Side-chain edits in a minibinder against an Actinomadura anti-sigma factor antagonist

The site on this Actinomadura anti-sigma factor antagonist mixes exposed leucines and valines with arginines and an aspartate, spread over several strands, a loop and a helix. A binder has to cover the nonpolar surface while accommodating charges of both signs.

Target sequence: MTLQNEPERSSGGTVTTDAAMTRTVHRSTWEASADELQLVHRVLLNRVTLIAVAGEVDLATAPQLRAYCERHAPPESARHVVFDLSEVTFMDSSGFQILLDAHLAAARNGATVRVAALPPLVRRVFGVLRLGEHIPVHDTVRQALAAVLTAPGRARTPHRPTAQVEKTGA

Starting design, a three-helix minibinder of 63 residues: PSRFSPKVRALLDNILAGWEALKSGGSPAALALAEEYFRRAEEIADNLTEEEWEELLRMIRQQ

In silico complex, binder last:
């Protein structure tokens, strides 16, 4: 006699749990909104946050992008930010405002924001709005990463050589 | 020179490979692959000498 929750099969039975975990892992790399905005990030080298944006950034979805940036690339972390926009299908002024706000906040903390892999439509609007005068634009994520890894301050005196010294424990 | 040093190229290659795997949103195997690439990148970065970091700077300035 199973306990109260024969729904264990529904609440997370073995098959459901495995399948749900697999689907959850696929979806949890990207945070999704009801309006098809998808976001994923990774902090690397304790120095840069990569954020990929997929789908549409407009008045309805911009709040989700803003909140995502605040959670995963808070300005006080002083990490550089690279926005990978290669999968953006639409972005309007509310989306561009998020990028500008992130840039200004990062700059106040000695960090940079860079955008990379702009789809043609987004690149055109960046040009019209002259956003490239404020936010560095790169053709590829590789170029943006290379630039951020050599940014003054953090690249100048990395703590990582200290970690190398600790290896002399041999 | 202006050519990529092997370590600098490997650093960027591993970061990008991990990033593409992560963005795939794919299987647990793809996520594990992304983490492995990121781990390799961090190891390379931790072992770069000051001279190798300056070499990266020269590469960027020629972009």
């Amino acid at each position: 006699m199973t306990l109260q929750n024969e729904p264990e099969r529904s609440s997370g039975g073995t098959v459901t749990t495995d399948a749900a975990m697999t689907r959850t892992v696929h979806r949890s790399t990207w945070e999704a909104s009801a309006d098809e905005l998808q976001l994923v990030h990774r902090v690397l080298l304790n120095r840069v946050t990569l954020i990929a944006v997929a789908g549409e950034v407009d008045l309805a979805t911009a709040p989700q992008l803003r909140a995502y940036c605040e959670r995963h690339a808070p300005p006080e972390s002083a990490r550089h930010v690279v926005f990978d926009l290669s999968e953006v299908t639409f972005m309007d002024s509310s989306g561009f405002q998020i990028l500008l706000d992130a840039h200004l906040a990062a700059a106040r903390n000695g960090a940079t924001v860079r955008v990379a892999a702009l789809p043609p439509l987004v690149r055109r609007v960046f040009g019209v709005l002259r956003l490239g005068e404020h936010i560095p634009v790169h053709d590829t994520v590789r170029q943006a990463l290379a630039a951020v890894l050599t940014a003054p301050g953090r690249a100048r005196t990395p703590h990582r050589p200290t970690a190398q010294v600790e290896k002399t424990g041999a | 020179p202006s050519r990529f040093s092997p370590k600098v190229r490997a650093l960027l290659d591993n970061i990008l490979a991990g990033w593409e795997a992560l963005k795939s949103g794919g299987s647990p195997a793809a996520l594990a692959l992304a983490e492995e690439y990121f781990r390799r990148a961090e190891e390379i970065a931790d072992n770069l000498t000051e001279e190798e970091w300056e070499e990266l700077l020269r590469m960027i300035r020629q972009q």

All structures and binding outcomes below were computed, and none was measured. Each variant was built on the current lead and compared with it.

1. Arg9Phe and Glu42Trp replaced an arginine that grazed target Arg142 and a glutamate resting on target Leu45. Once both were made, the predicted interaction was severely undermined. No reliable binding pose emerged. Tryptophan may have been too bulky beside target Leu45, but the edits were not separated. The starting design remained the lead.

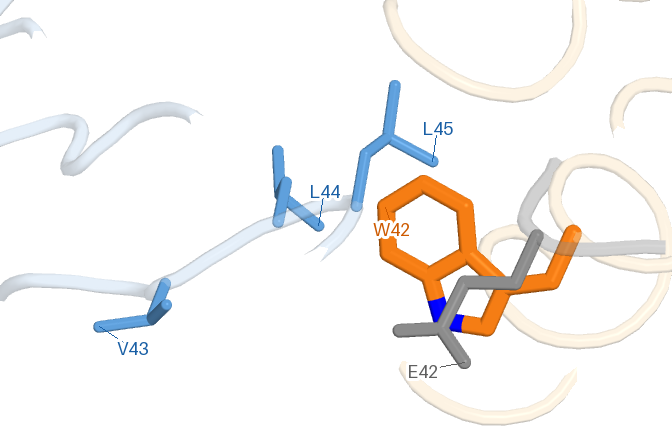
Glu42Trp, overlaid on the earlier pose near target Val43, Leu44 and Leu45, with the old side chain gray, the new one orange and target residues blue, as in all close-ups. Here and below, any dashes link polar atoms that lie close in one sampled model; a bond that most other predictions lack is treated as absent in the text.

2. Leu57Gly removed a third-helix side chain that lay against target Thr150. The substitution enhanced predicted affinity. Glycine barely reached Thr150, so the leucine contact appeared dispensable, and removing it perhaps let the helix settle more comfortably. This variant became the lead.

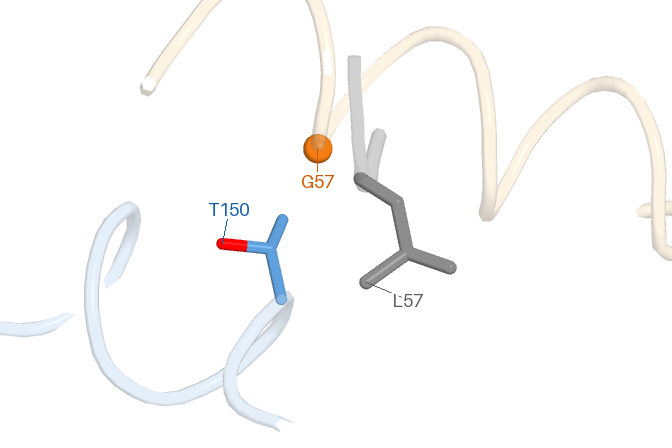
Leu57Gly beside target Thr150.

3. Phe38Met and Ala45Ile altered second-helix residues that touched target Arg42 and Leu44, and target Leu45, respectively. Per the model, the pair probably impaired recognition greatly. Both new residues kept those partners, but the binder shifted and its Leu12 lost target Ala146. Losing the flat ring or crowding the alanine's space could have been responsible. Neither edit was kept.

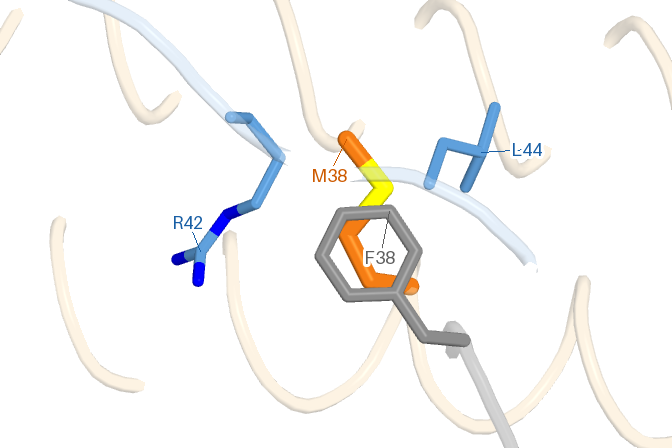
Phe38Met with target Arg42 and Leu44.

4. Lys23Ile and Gly26Glu came next. The lysine formed a salt bridge with target Asp84, touched Ala52 and Trp30, and made a backbone hydrogen bond with Trp30; the loop glycine skimmed target Arg27 and Ser28. Predicted binding worsened sharply. Ile23 only brushed target Val40, Ala52 and Asp84, Glu26 found no stable partner, and binder Leu22 lost target Thr29. The missing salt bridge was a plausible cause, and the variant was dropped.

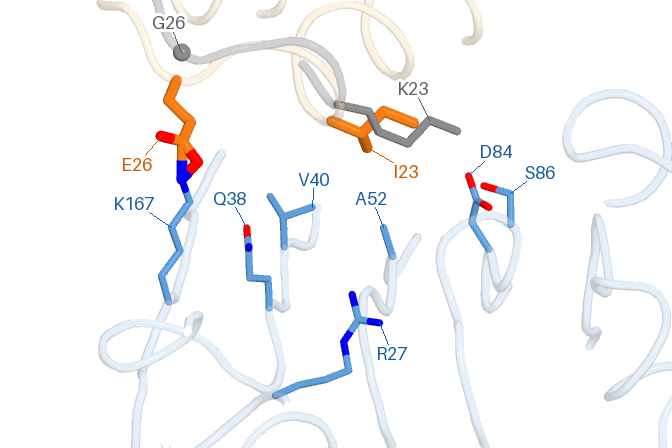
Lys23Ile and Gly26Glu, with target residues including Arg27, Val40, Ala52 and Asp84.

5. Phe38Tyr and Ala45Glu added polar groups to the residues facing target Arg42, Leu44 and Leu45. The pair was a large loss for predicted binding. Those contacts persisted, but the pose moved, and binder Leu12, Leu22 and Lys23 lost contacts with target Leu145, Thr29 and Trp30, respectively. A hydroxyl or carboxylate may have been costly to bury against leucines. The lead was unchanged.

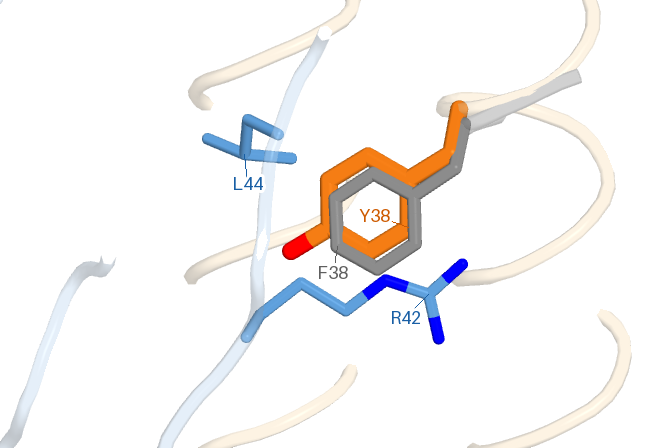
Phe38Tyr with target Arg42 and Leu44.

6. Asp46Ser and Met59Glu changed second- and third-helix residues that had no persistent target contact. With both in place, the modelled interaction was strengthened. Neither new residue engaged the target, so the contacts did not explain the gain. Both edits were carried forward.

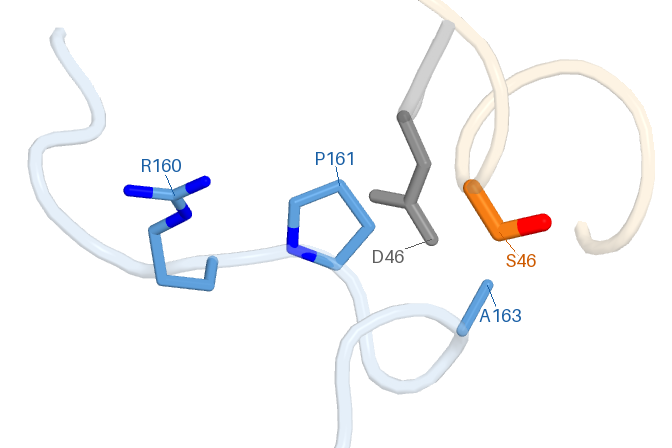
Asp46Ser with target Arg160, Pro161 and Ala163.

7. Lys23Asn and Phe38Tyr altered the binder's partner for target Asp84 and its ring against target Arg42 and Leu44. The substitutions greatly reduced predicted affinity. The model could not place the binder with confidence. Short, neutral asparagine could not reproduce the salt bridge, although the tyrosine may also have contributed. Both were discarded.

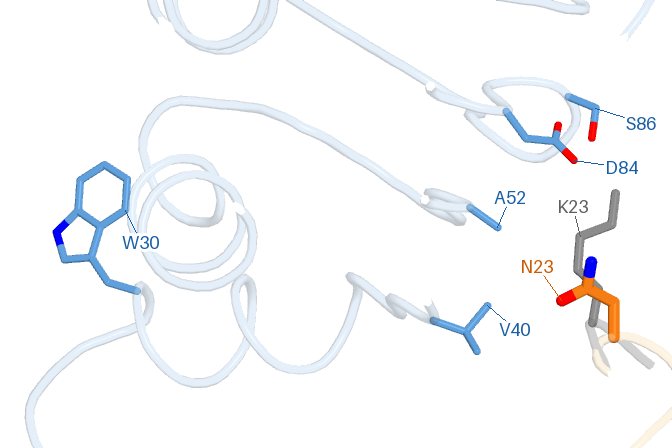
Lys23Asn, with target residues including Trp30, Ala52 and Asp84.

8. Leu12Asn and Leu31Ile replaced one leucine lying against target Arg142, Leu145 and Ala146 and another against target Thr29. According to the model, recognition was probably severely impaired. No dependable pose was found. An amide seemed ill-suited to the largely nonpolar patch facing binder position 12, though its effect was not isolated. The current lead stood.

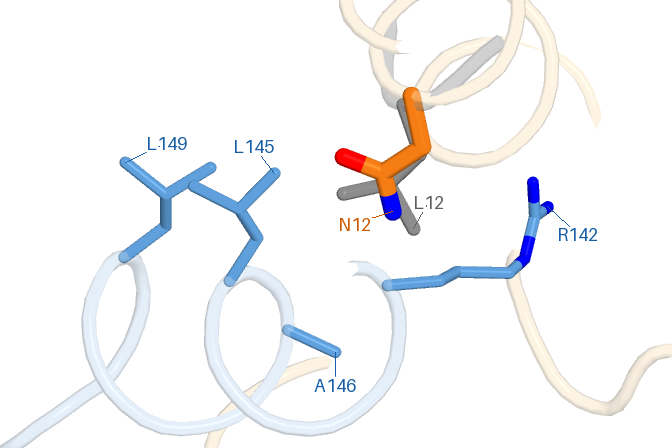
Leu12Asn, overlaid on the earlier pose beside target Arg142, Leu145, Ala146 and Leu149.

9. Leu22Asn and Ile60Tyr changed the residues touching target Val40 and Ala147, respectively. Predicted binding held at about the same level. Asn22 grazed target Val40 and His41, Tyr60 had no steady contact, and the binder shifted, parting its Lys23 from target Trp30. These contacts therefore seemed nonessential. The variant was not adopted.

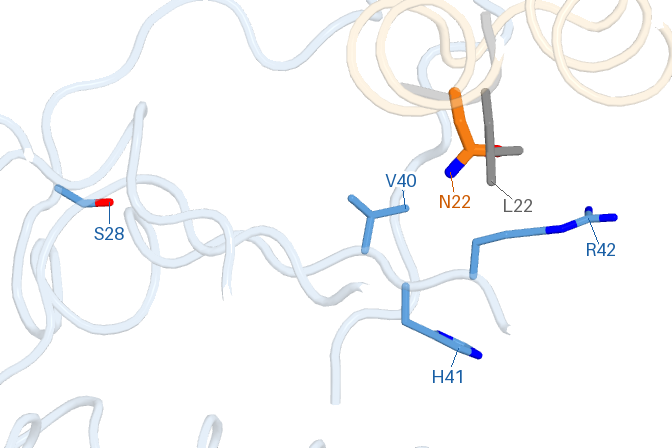
Leu22Asn with target Ser28, Val40, His41 and Arg42.

10. Leu12Phe and Gly26His replaced the leucine on target Arg142, Leu145 and Ala146 and a glycine now without a stable partner. Together they were a major loss for computed binding. Phe12 reached target Leu149 but left Arg142, while His26 brushed target Met21. In the shifted pose, binder Ile15 and Leu16 lost target Leu145, and binder Ile60 gained target Thr150. The ring may have displaced the first helix, or the loop may have needed glycine's flexibility. Neither edit was retained.

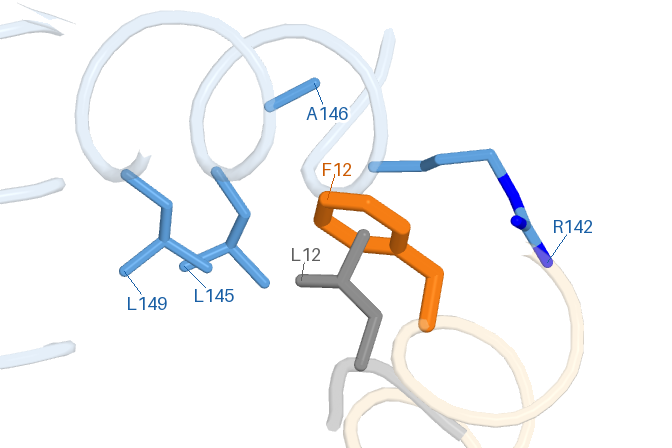
Leu12Phe with target Arg142, Leu145, Ala146 and Leu149.

11. Leu48Met changed a loop residue with no lasting target contact. Once it was made, the predicted interaction was essentially preserved. Methionine likewise stayed clear of the target, as fitted a conservative exchange outside the interface. The lead kept its leucine.

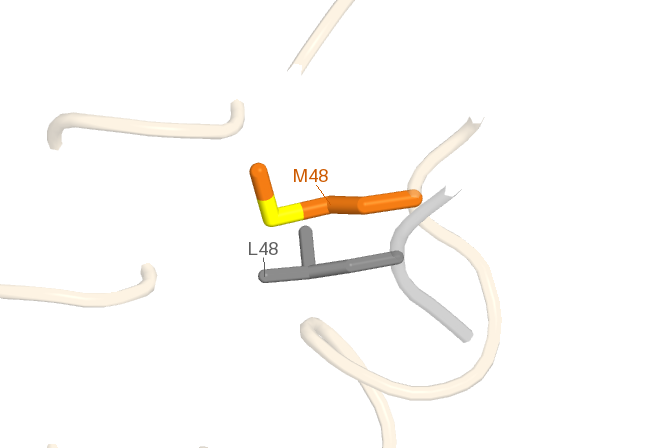
Leu48Met, with no target residue close enough to be drawn.

12. Glu42Phe replaced a glutamate that both rested on target Leu45 and hydrogen-bonded to its backbone. The substitution drastically reduced predicted affinity. No credible pose remained. As a lone edit, it implicated this position directly: like the earlier tryptophan, phenylalanine probably brought too much bulk and could not accept the hydrogen bond. It was rejected.

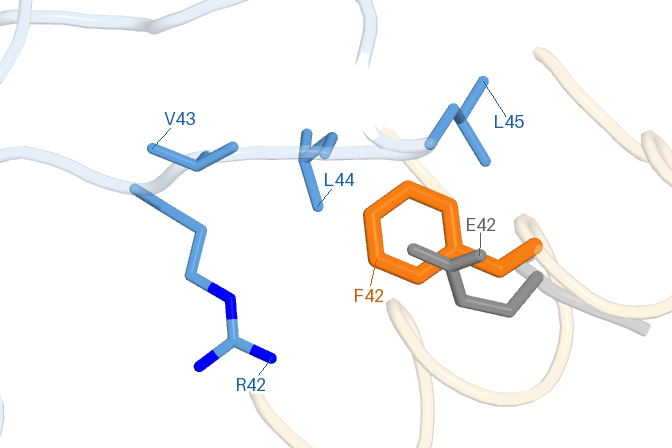
Glu42Phe, overlaid on the earlier pose near target Arg42, Val43, Leu44 and Leu45.

13. Leu22Lys and Glu42Val altered the residues on target Val40 and Leu45. Per the model, they probably impaired recognition. In a shifted pose, Lys22 touched target Thr29, Val40 and Arg42 and hydrogen-bonded to the backbone of His41, but its charge sat near that of Arg42. Val42 still touched target Leu45, without the hydrogen bond. Repulsion or the lost bond may have outweighed the added contacts, and the lead was unchanged.

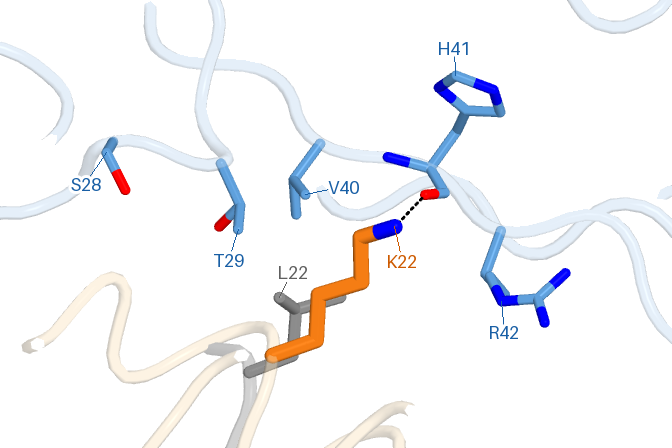
Leu22Lys, with target residues including Thr29, Val40, His41 and Arg42.

14. Leu11Phe and Ile60Ala changed a leucine that barely reached target Leu45 and Leu149 and an isoleucine against target Ala147. Predicted binding improved. Phe11 packed against both leucines and Ala60 against target Ala146 and Ala147, although binder Leu12 lost target Ala146, and binder Ile15 and Leu16 lost target Leu145. The ring probably filled a gap, and the alanine may have allowed a closer approach, but their shares were unresolved. This variant became the lead.

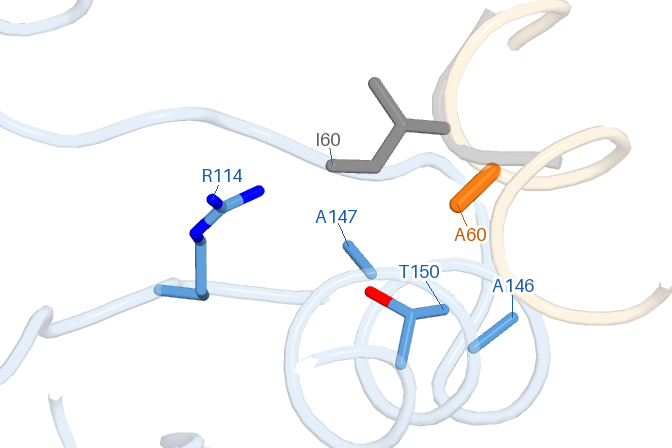
Ile60Ala with target Arg114, Ala146, Ala147 and Thr150.

15. Phe11Asn and Ser24His replaced the ring on target Leu45 and Leu149 and a serine with no steady contact. The pair was a heavy loss for predicted binding. Asn11 disengaged, His24 met target Trp30, and the pose moved. Loss of nonpolar cover over the two leucines was a likely cause. Both edits were dropped.

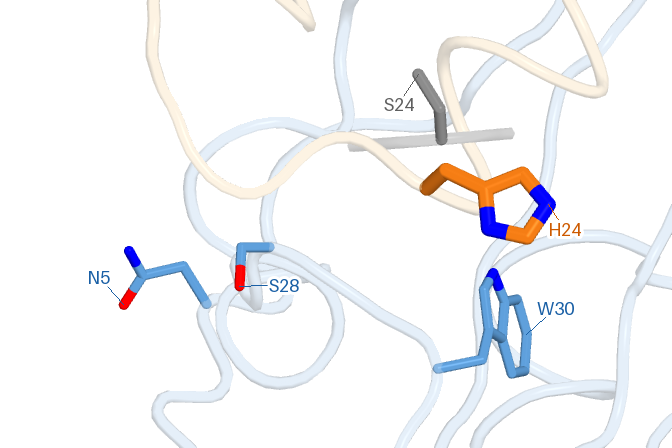
Ser24His with target Asn5, Ser28 and Trp30.

16. Phe38Arg and Gln63His changed the ring on target Arg42 and Leu44 and the terminal glutamine, which hydrogen-bonded to target His138 and the backbone of Gln143. Once both were made, the modelled interaction was undermined. Arg38 lost target Leu44 and placed a positive charge beside target Arg42, while His63 made no stable contact. Either change could have explained the decline, and neither was kept.

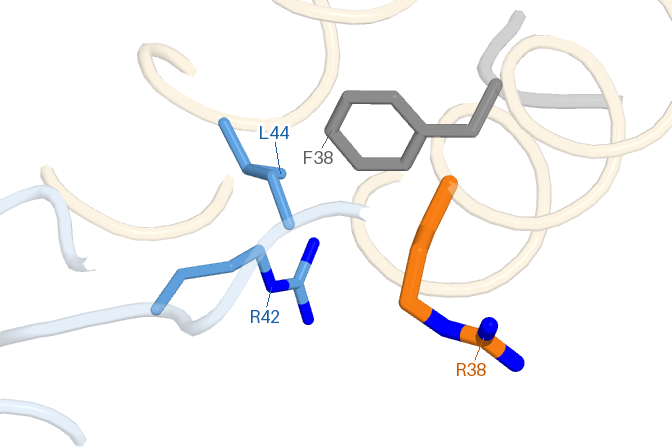
Phe38Arg with target Arg42 and Leu44.

The best design overall was variant 14, carrying Leu11Phe, Asp46Ser, Leu57Gly, Met59Glu and Ile60Ala. Its interface was modelled with confidence, and its predicted binding was far better than that of the starting design.

Final sequence: PSRFSPKVRAFLDNILAGWEALKSGGSPAALALAEEYFRRAEEIASNLTEEEWEELGREARQQ

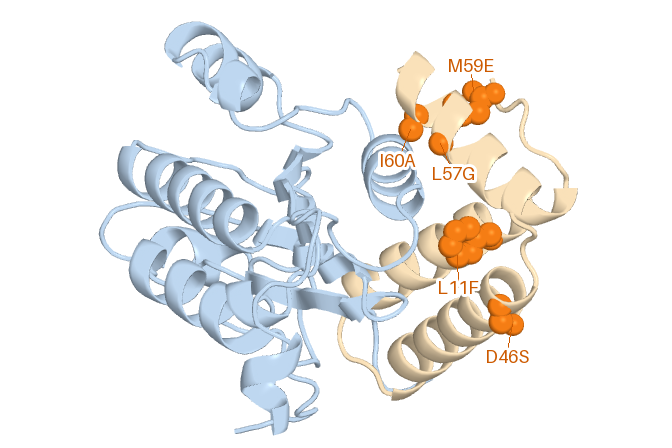
The final complex, with the target pale blue, the binder pale orange and side chains that differ from the start shown as orange spheres.

The predictions favored a nonpolar core flanked by complementary charges. Binder Trp19 lay across the target's strands and hydrogen-bonded to Asp84, binder Leu16 covered target Val141 and Arg142, and binder Asp13 and Glu35 paired with target Arg142 and Arg42, respectively; none of these four was edited. Among edited binder positions, the predictions favored phenylalanine at 11 and 38 and alanine at 45 against the target's leucines, leucine at 12, lysine at 23 for target Asp84, and glutamate at 42 beside target Leu45. Small residues at 57 and 60 suited the target's helix, and Gln63 supplied hydrogen bonds at the end of the chain.

The predictions disfavored aromatic bulk at binder position 42, polar replacements at 11 and 12, loss of the charge at 23, and positive side chains near target Arg42. Most of these preferences were inferred from paired edits; only Leu57Gly, Glu42Phe and the neutral Leu48Met were assessed alone.